The binder covers a mixed surface on a GerMN domain-containing protein from Cohnella cholangitidis: a partly hydrophobic helical face, neighbouring loops, and an exposed strand at the end of the chain.

Target sequence: MGCCQGALEQLILGPQNSKDLHAVLTSDMKIEKLTPLADTVNVSLKHSDWEPKALVPAEMMEALVLTLTEATGLPQVRVVMNGDDSFLDSEQRSYDRPVTRPAYVNTLSR

The starting design is a 65-residue minibinder: SNLMVLVFSATDKSGNPFLALITIEDGKPTARLFPRDPDAPQDEKDVNELLEKVMDLAEEIAAHL

The predicted pose of the binder on its target:
Amino acid sequence: MGCCQGALEQLILGPQNSKDLHAVLTSDMKIEKLTPLADTVNVSLKHSDWEPKALVPAEMMEALVLTLTEATGLPQVRVVMNGDDSFLDSEQRSYDRPVTRPAYVNTLSR
Amino acid sequence: SNLMVLVFSATDKSGNPFLALITIEDGKPTARLFPRDPDAPQDEKDVNELLEKVMDLAEEIAAHL
Repeated sequence: MGCCQGALEQLILGPQNSKDLHAVLTSDMKIEKLTPLADTVNVSLKHSDWEPKALVPAEMMEALVLTLTEATGLPQVRVVMNGDDSFLDSEQRSYDRPVTRPAYVNTLSR
Repeated sequence: SNLMVLVFSATDKSGNPFLALITIEDGKPTARLFPRDPDAPQDEKDVNELLEKVMDLAEEIAAHL
């Protein structure tokens, strides 16, 4: 299993040298717990400024899913945010079940 | 084997949003773009230019590991 904790910390910090690339997680976000189980990595996140009615940014959730599925090699992520296991993102997607890594991609390797 | 994974918000010059994924496995960088709206039309030249910028970053990060 790769560096899941380090990958999430880099997602918070973002690239420093690119005007076209931006951090996706806010600095108020902390990883409380990471637990791989079967085909799913379970993550508990703590966000000090998040309120129960606030919608989590959809882009942040997409980045979290990509990061964790890539780092662990597991196809699914289950997220709990400040103890809420059924919160909504800004595109009204509910996180009440595991989320599958998206398949679409453009790739370059050298 | 060593694996590093980084994901960033990225935008091509036409304004289309992506997530950029950099993986570095045993010193070998790979860049991937995931369109946030896969149904939106994409200009191949704009996407390739963004992917090259992400790959340049990936190579820079790998060189400093």

The binder's first two strands lie against the target's helices. Its third strand pairs with the target's terminal strand, around N106 to L108, and its helix reaches target D20 and R110. All structures and binding outcomes here come from a model, and none has been measured. Each trial alters the template, meaning the best design up to that point, and is compared with it.

## Trial 1: L6F and Q42L

What happens with L6F in the binder's first strand and Q42L in a loop? The pair is predicted to weaken binding. Phenylalanine rests against target Q10 just as leucine does, and position 42 makes no lasting target contact in either form. These contacts do not explain the loss, and the template stays.

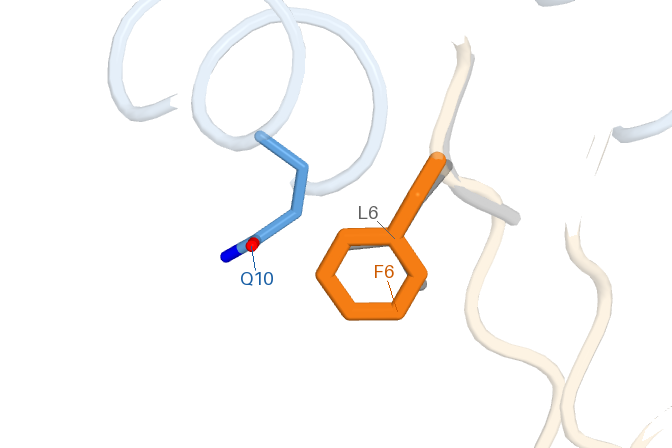
L6F beside target Q10, with the old side chain in gray, the new one in orange and target residues in blue. Each close-up shows one of several predicted models, with close polar atoms joined by dashes; the text goes by what most predictions agree on, which may be fewer bonds.

## Trial 2: V7M and L51F

How does the interface respond to V7M in the first strand and L51F in the helix? The result is a far poorer predicted binder. Binder V7 normally sits against target L11, A63 and T67, and binder L51 against target N106, T107 and L108. With both enlarged, the model cannot place the binder reliably. Crowding is plausible at either site, and neither substitution is kept.

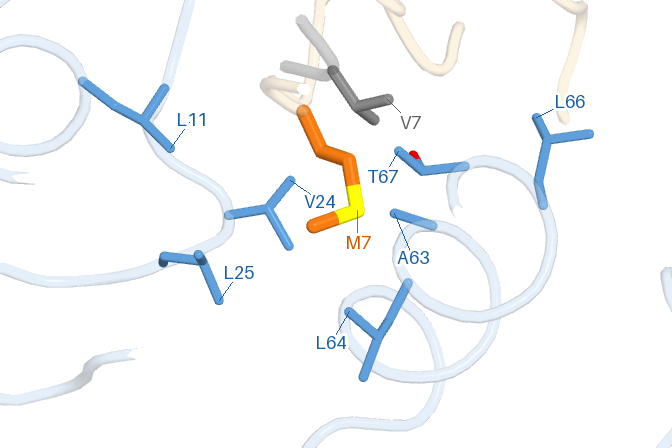
V7M among target residues including L11, A63, L66 and T67.

## Trial 3: P35Y and M55K

What follows from P35Y in the third strand and M55K in the helix? Together they are predicted to impair binding. Binder Y35 gains backbone pairing with target V105, where proline had no steady contact. But K55 only grazes target R110, whereas methionine lay along L108, S109 and R110. The binder also shifts, so that its L33 replaces its A31 as the partner of target L108. The lost packing and slipped strand may both matter, and the template is unchanged.

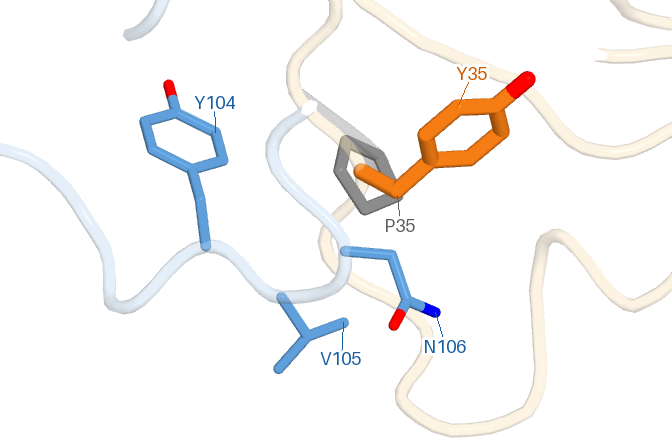
P35Y near target Y104, V105 and N106.

## Trial 4: F8Y

What does a hydroxyl do, added by F8Y in the first strand? It is predicted to strengthen binding. Phenylalanine touches target G14, P15 and L21. Tyrosine keeps P15 and L21, reaches H22 and A23, and hydrogen-bonds to the backbone of P15. A ring with a polar tip seems to suit a loop offering both nonpolar surface and exposed backbone. Y8 enters the template.

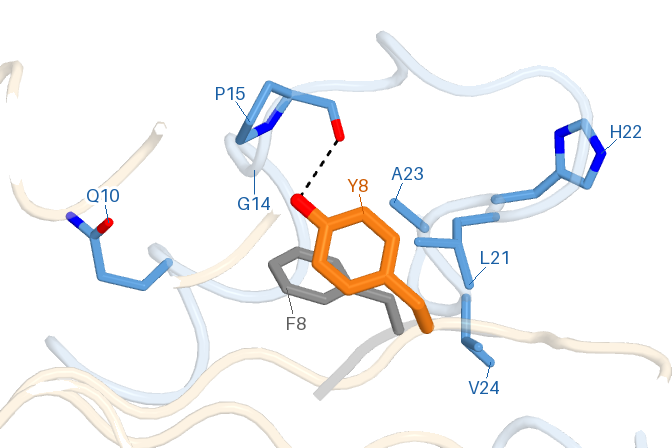
F8Y with target residues including G14, P15, L21, H22 and A23.

## Trial 5: A10I and L57F

How do A10I in the first strand and L57F in the helix fare? This design is a better predicted binder. Isoleucine settles against target D20 and L21, which alanine scarcely reached. Phenylalanine extends leucine's contact with target L21 to P15 and S18. Fuller coverage of this loop probably outweighs the loss of binder Y8's hydrogen bond, though the credit cannot be divided. Both substitutions carry forward.

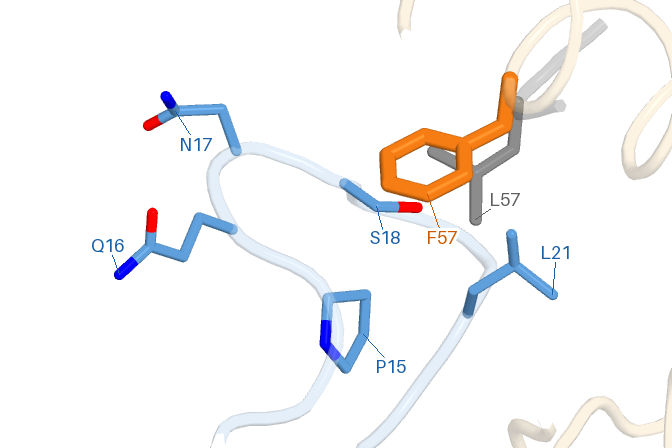
L57F beside the target loop that includes P15, S18 and L21.

## Trial 6: L19N and F57I

What about L19N in the second strand with F57I in the helix? The combination is predicted to be severely damaging. Binder L19 spans target E59, E62, A63 and L66, while asparagine retains only L66. Isoleucine at 57 holds target L21 but lets go of P15 and S18. Thinner nonpolar packing in separate patches is the likely cost, so the template keeps L19 and F57.

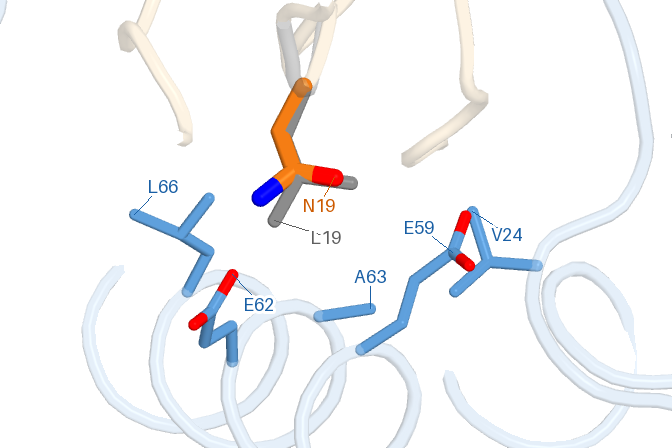
L19N facing target E59, E62, A63 and L66.

## Trial 7: P29V and L33Q

What comes of P29V and L33Q, both in the third strand? They are predicted to improve binding. Valine, like the proline before it, pairs through its backbone with target R110. Glutamine preserves backbone pairing with target V105 and N106 and adds a hydrogen bond to N106, which the backbone of binder V47 now engages too. A more regular strand and a polar partner for that asparagine could each help. Both join the template.

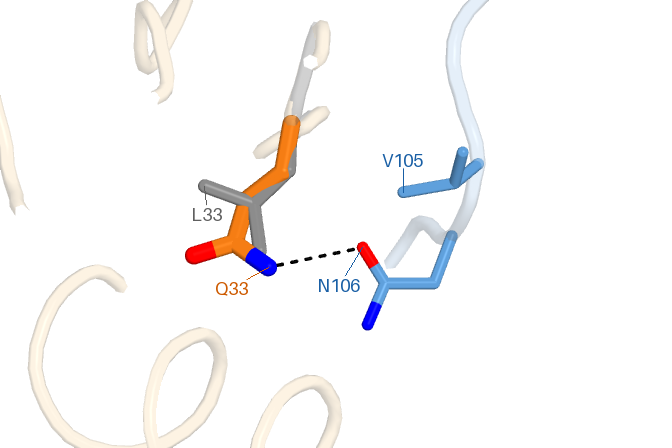
L33Q next to target V105 and N106.

## Trial 8: A31I

Does A31I, midway along the third strand, make a difference? The design is less likely to bind, by the model. Both residues make backbone hydrogen bonds to target T107 and L108, and the larger side chain adds no packing there. Elsewhere, binder V7 leaves target L66 and binder R32 leaves T107, suggesting that the bulk disturbs the fit. Alanine stays.

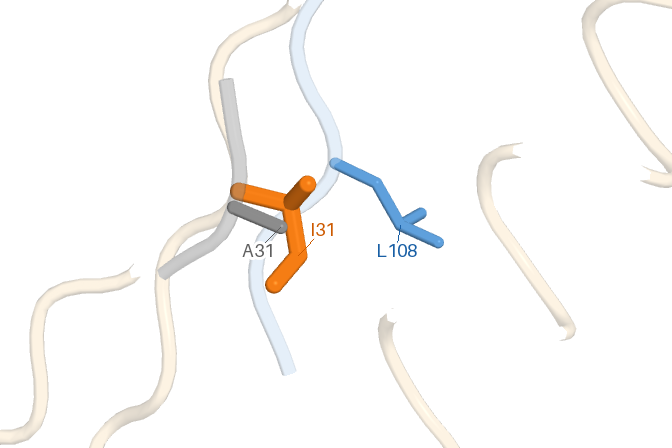
A31I opposite target L108.

## Trial 9: F34E

What if F34E places a charge in the third strand? It is predicted to weaken binding sharply. The phenylalanine ring bridges target L66 on the helix and P102, A103 and Y104 in the loop. Glutamate keeps P102 and A103 and hydrogen-bonds to the A103 backbone, but loses L66 and Y104. That bond probably cannot repay putting a carboxylate in a nonpolar site, and F34 remains.

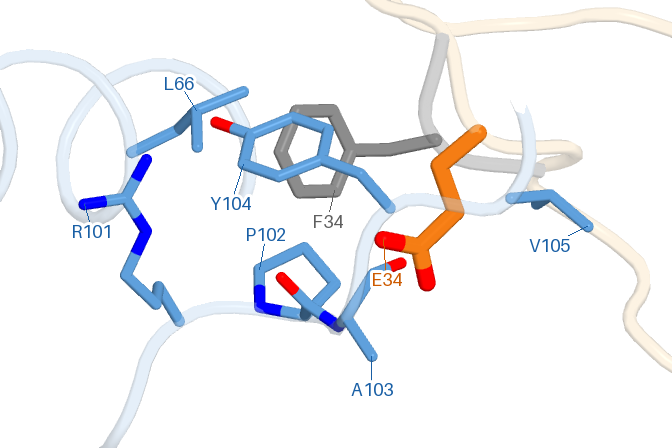
F34E among target residues including L66, P102, A103 and Y104.

## Trial 10: P35L

One position along, what does P35L do? It gives a much poorer predicted binder. In the current template, proline rests on target V105, whereas leucine finds no stable partner. The backbone bond from binder A31 to target T107 also disappears. Proline's rigidity may shape the end of this strand, which would fit the P35Y trial as well. The template retains it.

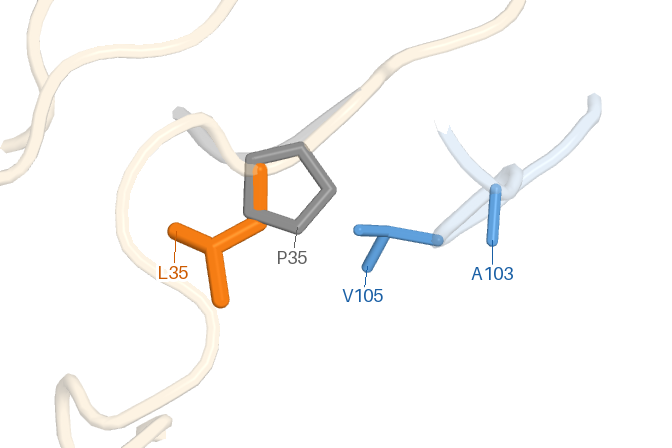
P35L near target A103 and V105.

## Trial 11: Y8D and L51V

Where do Y8D in the first strand and L51V in the helix lead? They are predicted to be damaging. Aspartate still touches target P15 and L21 but loses G14, and offers a charge in place of a broad ring. Valine keeps target L108 and meets R110, but gives up N106 and T107. Either smaller side chain could be responsible, and neither is adopted.

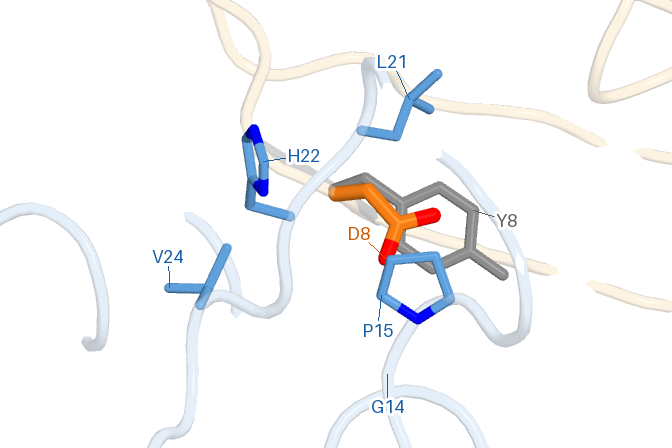
Y8D with target residues including G14, P15 and L21.

## Trial 12: V29P

What happens when V29P restores the starting residue in the third strand? The reversal is predicted to impair binding. Valine's backbone pairing with target R110 gives way to glancing contact with S109 and R110, and binder T30 loses its hydrogen bond to S109. Proline managed this pairing in an earlier template, but here it appears to loosen the strand. Valine therefore seems to contribute in its own right, and it stays.

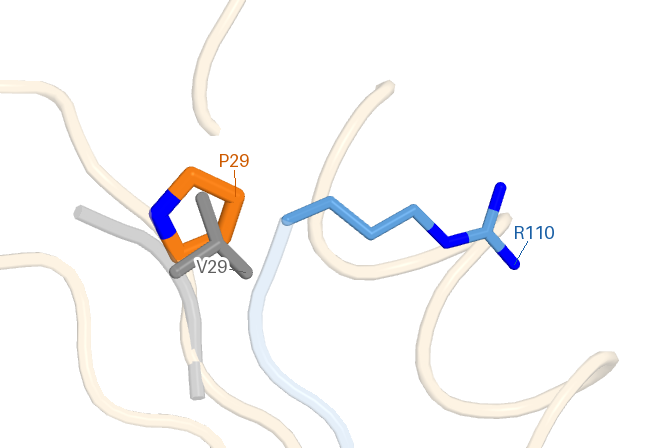
V29P beside target R110.

## Trial 13: A31Y and Q42W

How does the design take A31Y in the third strand and Q42W in the loop? By the model, it is less likely to bind. Tyrosine makes the same backbone bonds to target T107 and L108 as alanine. Tryptophan lies against target V105, which glutamine only brushes, but binder V47 loses its bond to N106. The result echoes A31I, although tryptophan may share the blame. The template stands.

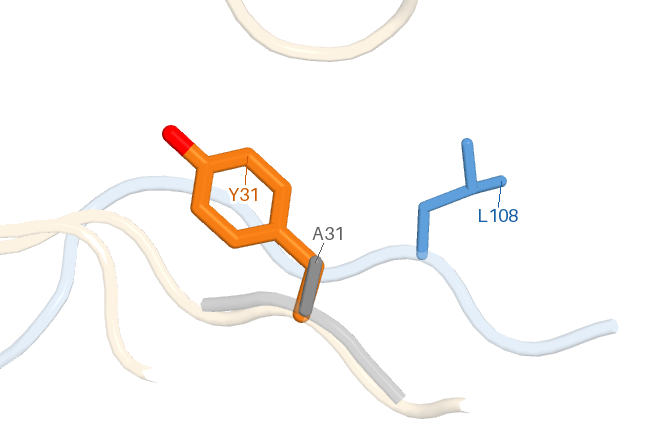
A31Y opposite target L108.

## Trial 14: F34Y

What does F34Y, another added hydroxyl, do in the third strand? It is predicted to weaken binding. Tyrosine keeps phenylalanine's contacts with target L66, P102 and Y104, loses A103, and hydrogen-bonds to R101. As with glutamate, a new hydrogen bond does not bring a better outcome, suggesting that this site prefers a wholly nonpolar ring. Phenylalanine is kept.

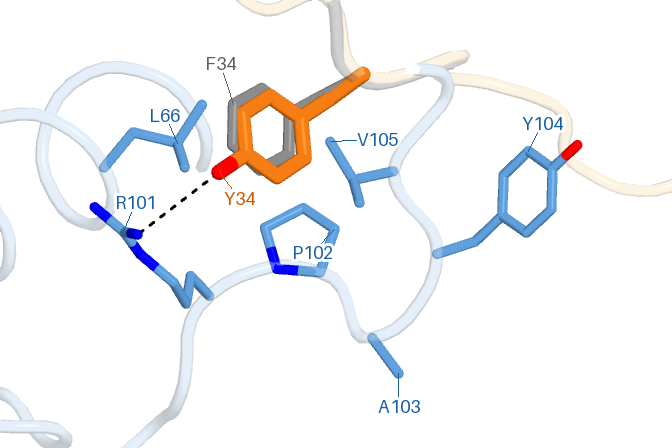
F34Y among target residues including L66, R101, P102 and Y104.

## Trial 15: H64K

Does H64K, near the end of the binder's helix, matter? It yields a poorer predicted binder. Neither histidine nor lysine has a lasting target contact. Binder V47 loses its bond to target N106, but nothing clearly links that to position 64, so the cause is uncertain. The template keeps histidine.

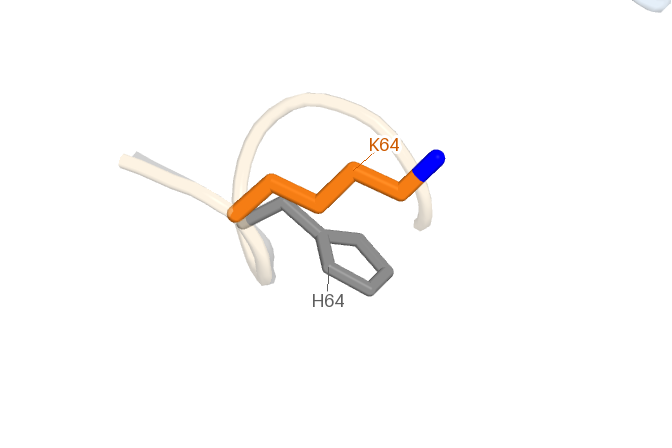
H64K, with no target residue close enough to be drawn.

## Trial 16: R32G and E59Q

What is the effect of R32G in the third strand and E59Q in the helix? The pair is predicted to be damaging. Binder R32, though close to the like charge of target R101, forms a salt bridge with target E70 and leans on Y104 and T107. Glycine makes only faint contacts. Glutamine likewise gives up binder E59's salt bridge to target R110. Lost charge pairing or glycine's flexibility could explain the outcome, and both substitutions are dropped.

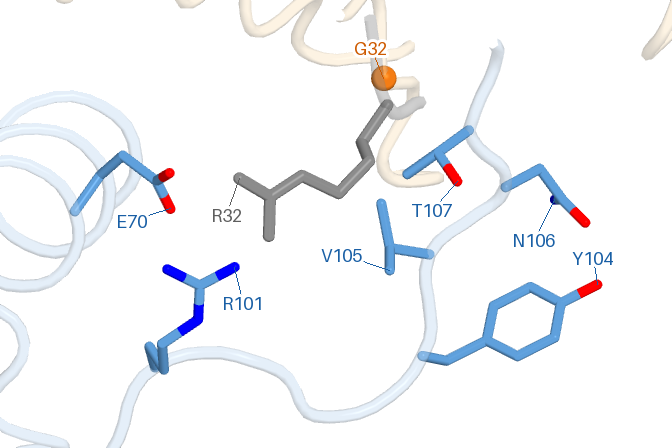
R32G with target residues including E70, R101, Y104 and T107.

## Trial 17: Q42R

What does Q42R do in the binder's loop? It is predicted to be tolerated, with essentially no change. Arginine, like glutamine, only skims target V105, so the charge presumably faces solvent. Binder M4 loses contact with target Q10, as in many poorer variants, which suggests that this contact matters little. The template is unchanged.

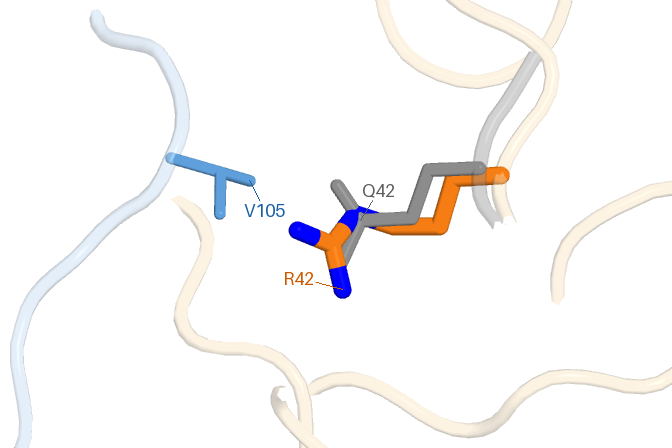
Q42R near target V105.

## What the target wants

The best design comes from trial 7 and carries F8Y, A10I, P29V, L33Q and L57F. It is a far better predicted binder than the start, and the model is confident of its interface.

Final sequence: SNLMVLVYSITDKSGNPFLALITIEDGKVTARQFPRDPDAPQDEKDVNELLEKVMDFAEEIAAHL

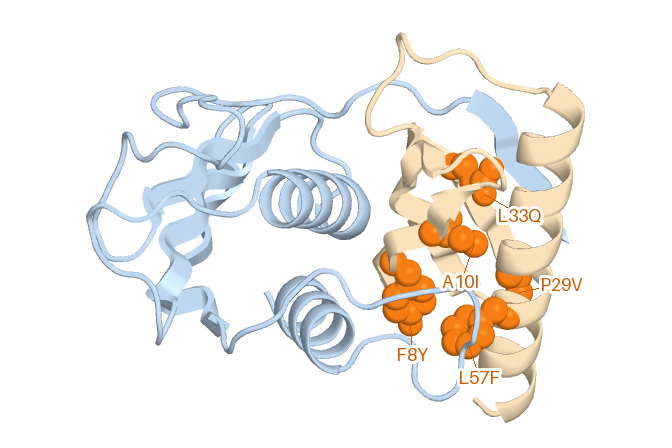
The final complex, with the target in pale blue, the binder in pale orange and side chains that differ from the start as orange spheres.

The predictions favor a binder strand paired with target V105 to R110, with valine at binder position 29, a small alanine at 31, glutamine at 33 and proline at 35. Beside it, they favor nonpolar cover for the target helix around A63, L66 and T67, supplied by binder V7, L19 and especially F34. The target loop from G14 to L21 appears to suit large side chains: tyrosine at binder position 8, isoleucine at 10 and phenylalanine at 57.

Binder L51 and M55 cover the target's terminal strand, while binder R32 and E59 pair with target E70 and R110. These look worth keeping, though each was changed only alongside another residue.

The predictions argue against bulk at binder position 31, proline at 29, leucine at 35 and polar groups at 34. Above all, they favor preserving strand pairing and close nonpolar packing over gaining an isolated hydrogen bond.